# Designing a nanobody against a DUF2442 domain-containing protein

The target is a DUF2442 domain-containing protein from a Chloroflexota bacterium.

Target sequence: MPVSVNILFGKVWVTLDDQRVIGLPLDAFPWLEHATPEQQRNYQASPISIYWPDLEDGIDMEYFTGEWALDRD

Starting nanobody, numbered sequentially like the target: QVQLQESGGGLVQPGGSLRLSCAASGLTLPIIFMSWYRQAPGKERELVATTVASSGETQYADSVKGRFTISRDNAKNTVSLQMNSLKPEDTAVYYCNLIVLRGLGDEEYWGQGTQVTVSS

Predicted structure:
């Protein structure tokens, strides 16, 4: 369901296959925040998570789409 | 072929205003982000403002907050940047940028740039 990931203005943004664009604060993911732009672009998206193999870490899709989603402001 | 055309640049006195526009042609894919960047001589290009096409959410660089407003014309594939209270430090070439959805992933497009000069 996630089809694109972008990092802009201190947020990690996921674009879904229905074109929703959902951002989370990048400072919640220091391992991603401190990575190089090249490392940030190297991700693997799936219906359950986004994984960055160079960083050996990921973000569960429930953070973007779940009821308990992080602060949206 | 996708082409971005900026307009509205020029010479203005400090404290003045300009409105930049960017028109997209040949675009058949959904837009994710519409942004304005700028690059002053001898400096790195910097992101100035972004709007999320689906939600209308906006983000601004701290240096322009309260002075610049990004907006989209819903009837057209155009994005504008209203620049008020201009300062000499705002002097730069301003570039329109689109990030569009392309299947699994995205694609980025740039305009040719428009010069903004703020000088007394």

Every structure and every effect on binding described here comes from computation, not experiment.

## The CDR1 and CDR3 loops

The first candidate, P30V/L104I, appears inconsequential for predicted binding. In the binder's CDR1, valine rests against target Q19 as proline did, while in CDR3, isoleucine only grazes the target V3 that leucine lay against. Both swaps keep a compact nonpolar side chain, which may explain the tolerance. The starting design remains the baseline.

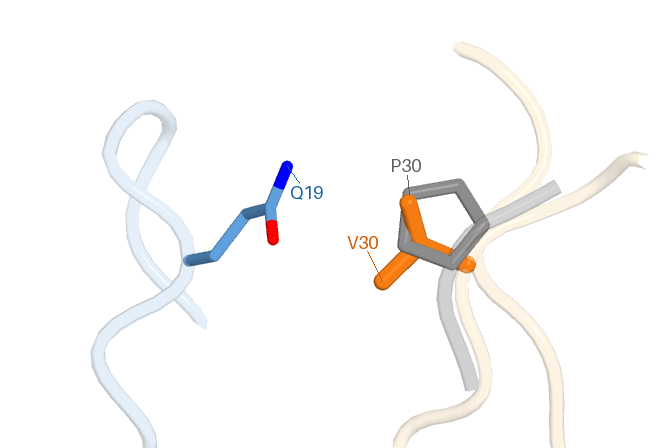
P30V beside target Q19, with the old side chain in gray, the new one in orange and target residues in blue. The close-ups each come from a single predicted structure, whose polar contacts are dashed; only those that persist from model to model count as bonds in the text.

Predicted binding after G105K is worse than that of the baseline, and the swap is dropped. The binder's G105 forms a backbone-to-backbone hydrogen bond with V3, on a target strand; with lysine, no reliable pose emerges. Glycine can adopt backbone angles that other residues resist, and this pairing may depend on that freedom.

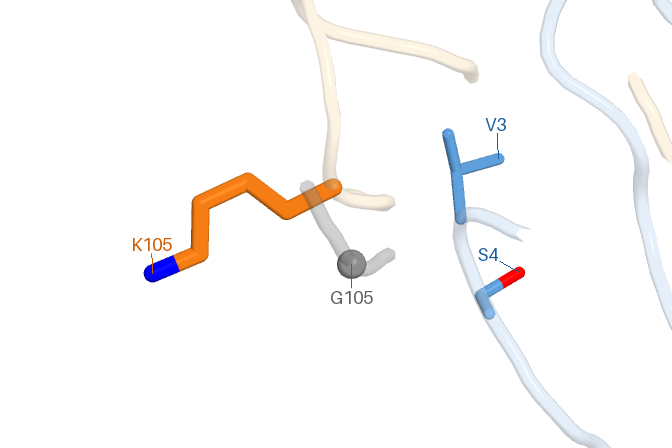
G105K near target V3 and S4.

## Position 50 and the hydrophobic patch

If we introduce T50M in CDR2, the model shows tighter binding. Threonine touches only target F9, whereas methionine also reaches target L8 and W13. Its long, flexible, nonpolar side chain plausibly fills space that threonine leaves open. This candidate becomes the baseline.

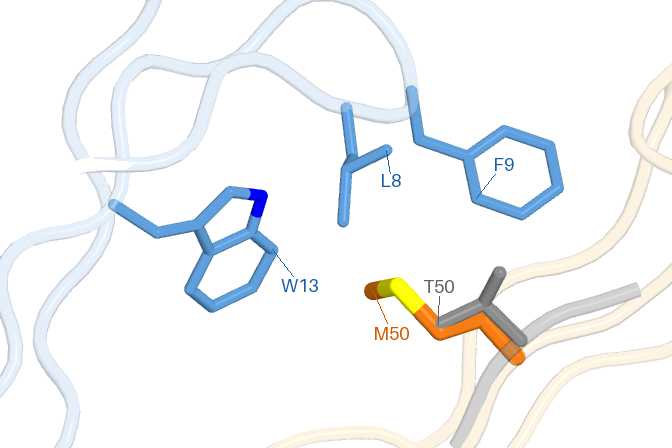
T50M among target L8, F9 and W13.

M50F/L101R appears severely detrimental to predicted binding and is discarded. The complex can no longer be modelled with confidence. A rigid ring may fit poorly where methionine met target L8, F9 and W13, or arginine's charge may be unwelcome where leucine met target V3 and T15.

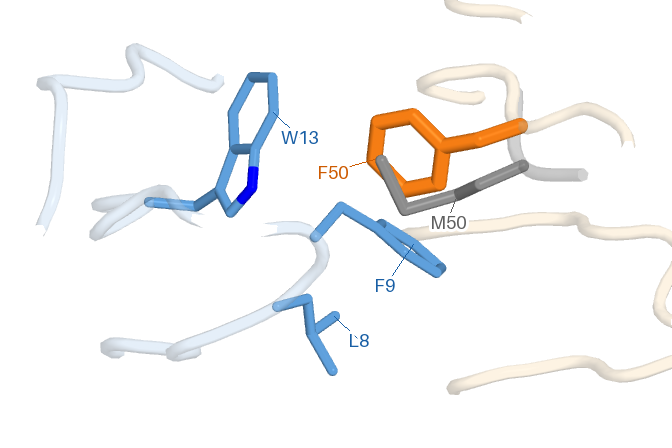
M50F with target L8, F9 and W13.

Computed binding after L29F/M50T/D106E/E108S is far worse than that of the baseline, which stands. No dependable pose is found. The binder's L29 and E108 had no stable contacts, so the likelier causes are losing methionine and lengthening D106, whose carboxylate hydrogen-bonded to target S4 and N6.

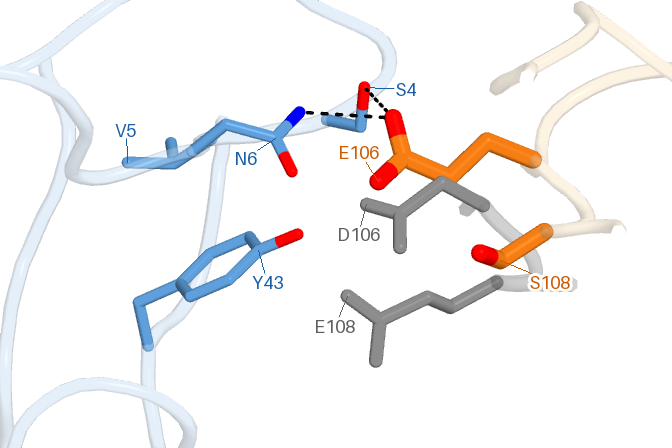
D106E and E108S with target S4, V5, N6 and Y43.

## CDR3 and neighboring loops

If we introduce R102K, predicted binding holds steady, and the baseline is unchanged. Neither side chain makes a lasting contact with the target, and the CDR3 loop keeps its positive charge.

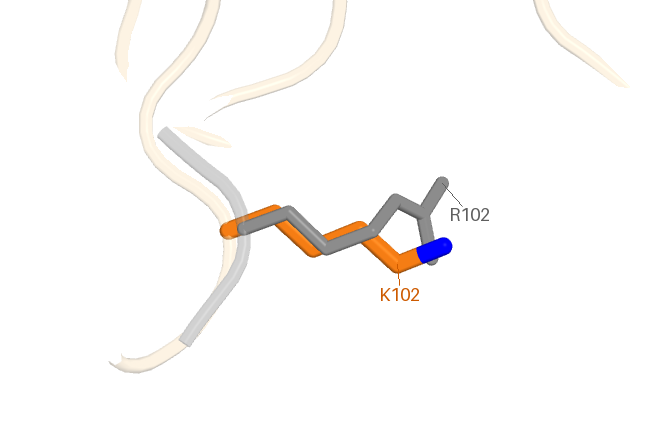
R102K, with no target residue near enough to draw.

S54N/G103A/G105D/D106G appears strongly detrimental to modelled binding and is set aside. Asparagine preserves the hydrogen bond from binder position 54 to the backbone of target Q19. CDR3, however, loses its hydrogen bonds to target V3, S4 and N6, along with the contacts of positions 103 and 104 with V3. The binder's M50 also leaves target L8. Shifting the aspartate one place along evidently does not preserve its role.

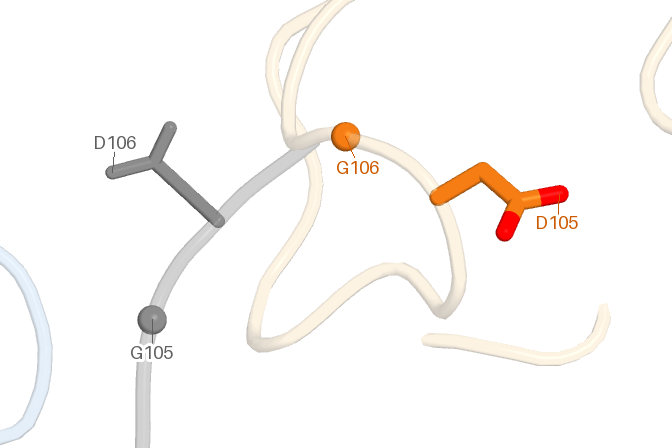
D106G and G105D, with the old binder laid onto the new pose and no target residue near enough to draw.

Predicted binding after I32L/F33M/G103A/L104F falls far below that of the baseline, so none is kept. The pose becomes uncertain. In CDR1, I32 lay against target T15 and V21, and F33 spanned target N6, L8, W13 and V21. Losing that broad ring is a plausible cause, though the two CDR3 swaps near target V3 may contribute.

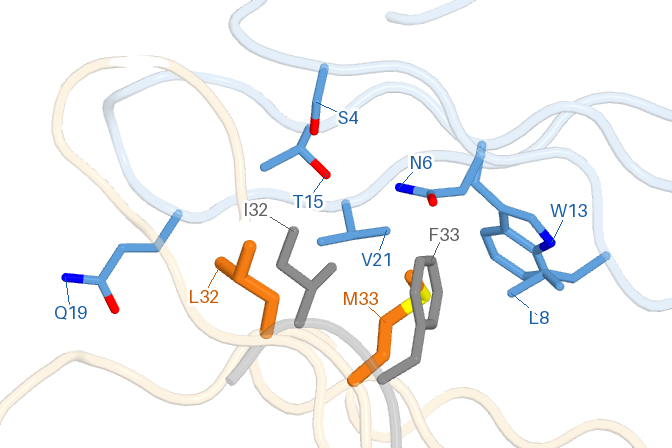
F33M and I32L with target residues including N6, L8, W13, T15 and V21.

## CDR2 along target F9, W13 and V21

If we introduce V52I/S55N/R102K/G103Q, we see tighter binding in the model, and this becomes the baseline. Isoleucine keeps valine's contacts with target W13 and V21 while offering more nonpolar surface. The binder's N55 now brushes target V21, K102 and Q103 skim target V3, and D106 settles against target S4. Meanwhile, binder E57 loses its salt bridge to target K11 and its close contact with W13, and binder L104 eases off V3. A snugger fit may outweigh these losses, but no single swap can be credited.

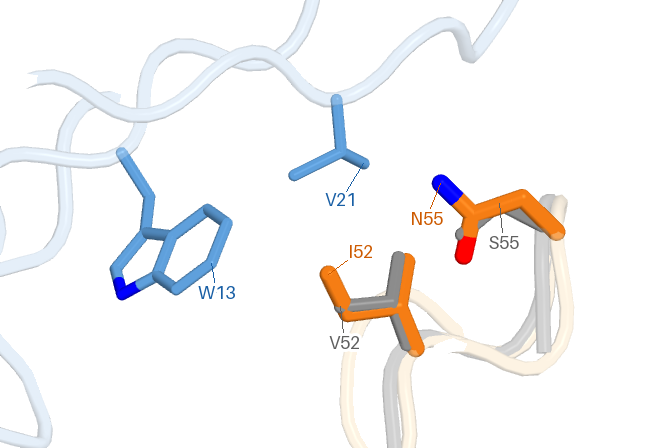
V52I and S55N with target W13 and V21.

L29D/M50T/Q103G/E108S appears detrimental to predicted binding and is not retained. Binder positions 29 and 108 stay clear of the target, and position 103 still just reaches target V3. Threonine keeps target F9 but gives up L8 and W13, reversing methionine's earlier gain and probably explaining much of the decline. The binder's L101 also loses target T15.

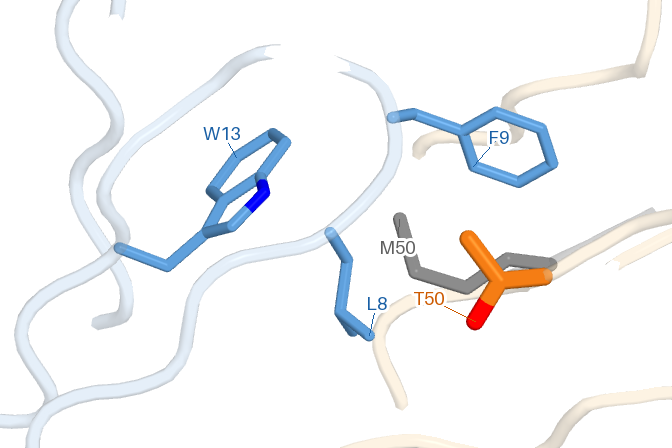
M50T with target L8, F9 and W13.

Computed binding after Q59H/L104Y is better than that of the baseline, and both swaps are carried forward. Histidine meets target F9 and W13, as glutamine does by this stage, and tyrosine touches target V3 as lightly as leucine. A flat ring may suit those aromatic neighbors, but the unchanged contacts do not explain the gain.

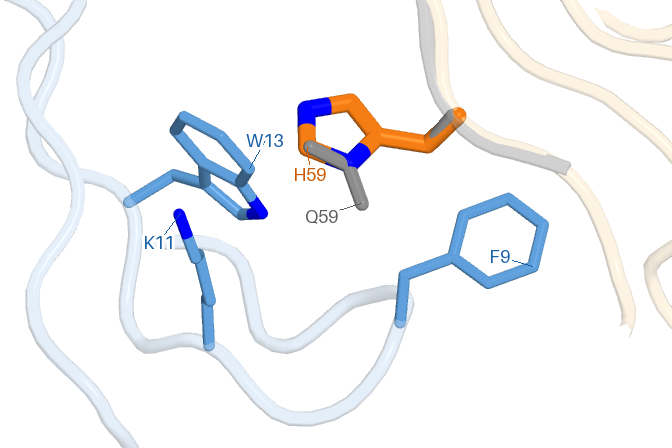
Q59H with target F9, K11 and W13.

If we introduce M50T/H59Q/K102R/Y104L, the prediction is much looser binding, so the baseline stays. Binder positions 50 and 59 both lose target W13, position 50 also loses L8, and each is left with F9. Positions 102 and 104 still graze target V3, while binder L101 loses the contact it has by now made with target Q19. Thinner coverage of the hydrophobic patch is the likely cost.

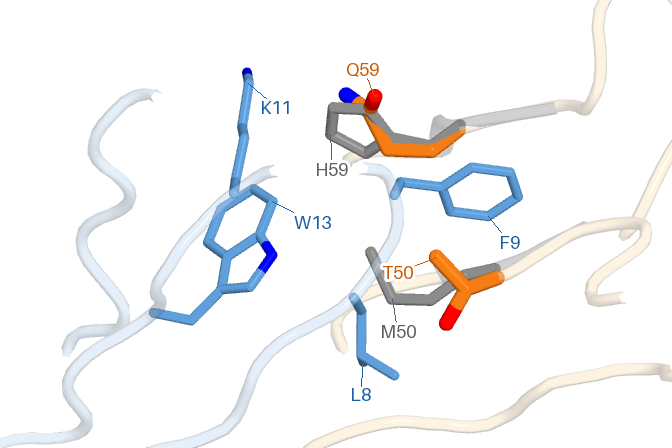
M50T and H59Q with target L8, F9, K11 and W13.

## Across the target's strands

I32L/H59V/L101N/G105V appears highly detrimental to predicted binding and is rejected. No trustworthy pose remains. Polar asparagine replaces a leucine that touched target V3, T15 and Q19, and branched valine replaces the glycine paired with V3. The other swaps alter side chains facing target T15, F9 and W13, so the causes cannot be separated.

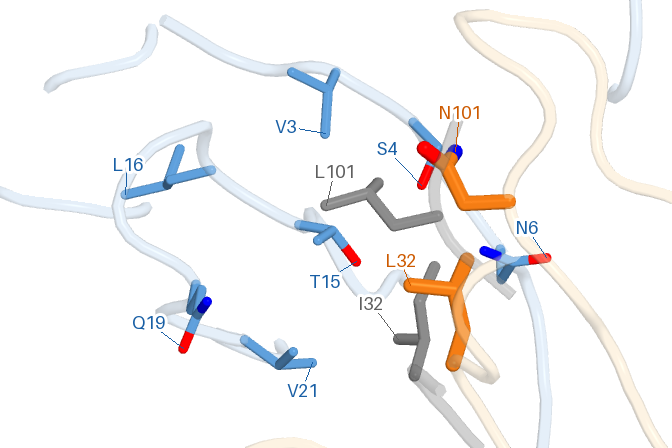
L101N and I32L with target residues including V3, T15, Q19 and V21.

Modelled binding after M50N/N55V/Y104K/D106N is much worse than that of the baseline, which is kept. Again the binder's placement is unresolved. Asparagine is a poor chemical match for target L8, F9 and W13, and at binder position 106 it removes the charge beside target S4 and N6. Positions 55 and 104 had little or no contact to lose.

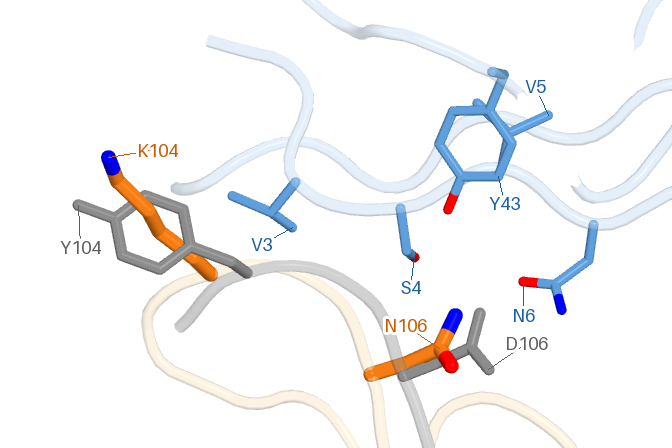
D106N and Y104K with target V3, S4, V5, N6 and Y43.

If we introduce I32L/E57Y, we see far looser predicted binding and keep neither swap. Leucine still meets target T15, and tyrosine lies against target W13, which glutamate only brushed. Yet binder M50 loses target L8 and W13, and framework residue L47 loses L8. The new contact may come at the price of shifting the binder off its hydrophobic seat, although either swap could be responsible.

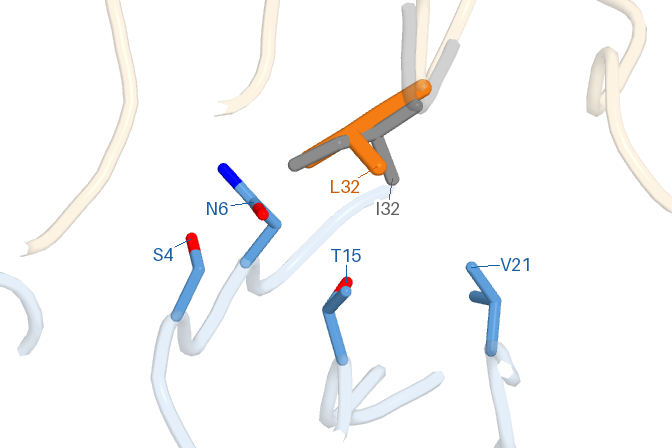
I32L with target S4, N6, T15 and V21.

S54H/G105P appears severely detrimental to computed binding and is discarded. Where serine skimmed target Q19 and V21, histidine presses against R20 and V21 and hydrogen-bonds to the V21 backbone. Proline, which has no backbone NH, loses the hydrogen bond to target V3 and lies near target Y43, which binder Y104 now contacts. The binder's L101 leaves target T15 and Q19, and D106 loosens from target S4. A displaced CDR3 seems to outweigh the added contacts.

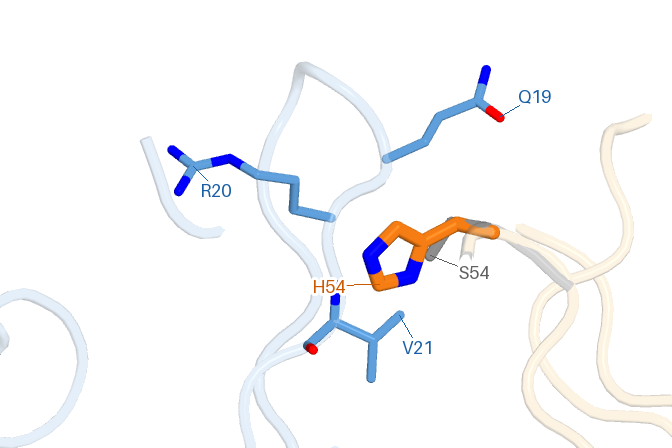
S54H with target Q19, R20 and V21.

Predicted binding after L29D/M50T/H59Q/Q103G is far worse than that of the baseline, which holds. Threonine again loses target L8 and W13, and binder L101 loses target Q19. Glutamine keeps target F9 and W13, positions 29 and 103 change little, and binder Y104 moves closer to target V3. Position 50 is again the leading suspect.

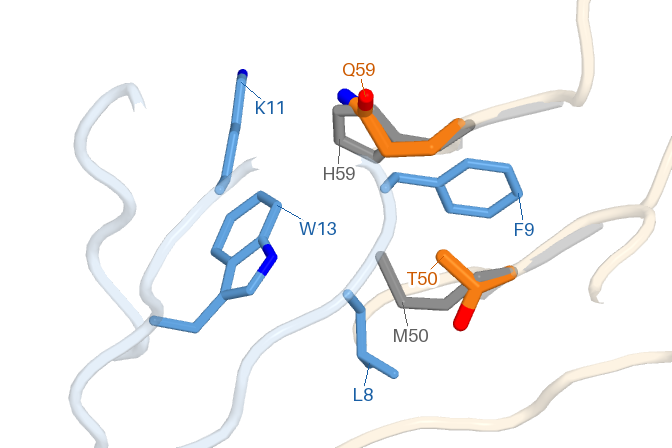
H59Q and M50T with target L8, F9, K11 and W13.

## The rim at target Q19

If we introduce P30N, the model shows looser binding, and proline stays. Asparagine makes only glancing contact with target Q19, and binder L101 loses Q19 too. Since valine was tolerated in the first candidate, compact nonpolar bulk probably matters more here than proline's ring.

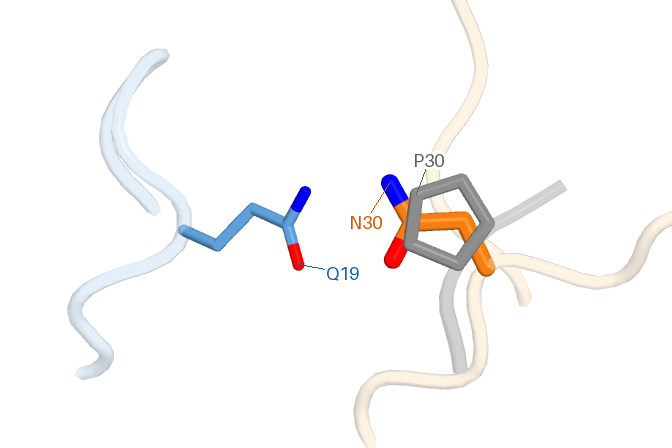
P30N beside target Q19.

S54N appears inconsequential for predicted binding and is not adopted. Serine lightly touches target Q19 and V21, and asparagine lightly touches Q19 and R20. This peripheral site seems to accept either small polar residue.

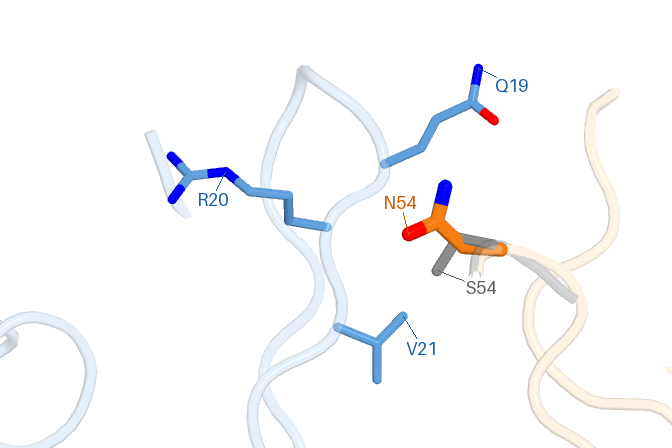
S54N with target Q19, R20 and V21.

## What the target wants from a binder

The best design carries T50M/V52I/S55N/Q59H/R102K/G103Q/L104Y. Its interface is modelled with confidence, and its predicted binding is far better than the starting nanobody's.

Final sequence: QVQLQESGGGLVQPGGSLRLSCAASGLTLPIIFMSWYRQAPGKERELVAMTIASNGETHYADSVKGRFTISRDNAKNTVSLQMNSLKPEDTAVYYCNLIVLKQYGDEEYWGQGTQVTVSS

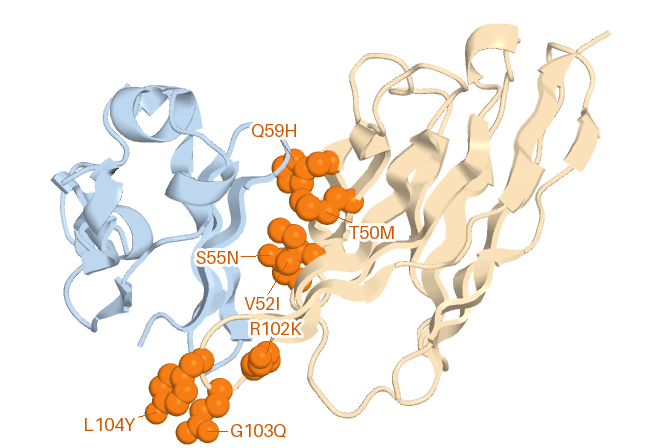
The whole final complex, with the target in pale blue, the binder in pale orange and side chains that differ from the start as orange spheres.

The predictions favor close, largely nonpolar coverage of target L8, F9, W13 and V21. Flexible methionine at binder position 50 has the clearest support, since it helps as a lone swap. Around it lie aromatic F33, aliphatic L47 and I52, and the ring of H59, though I52 and H59 arrive only alongside other swaps.

Along target V3, S4 and N6, the predictions favor glycine at binder position 105 for backbone pairing and aspartate at 106 for hydrogen bonding, with I99 also resting against N6. Target T15 and Q19 appear to suit the aliphatic side chains of binder P30, I32 and L101. Conservative swaps at binder positions 54 and 102 make little difference.

The models argue against replacing the binder's G105, putting a short polar residue at 50, or placing asparagine at 30. Every candidate altering binder I32, F33, L101 or D106 also fares far worse in prediction, though always with other swaps present. New contacts at the rim are not expected to repay any loosening of the hydrophobic patch or the CDR3 pairing.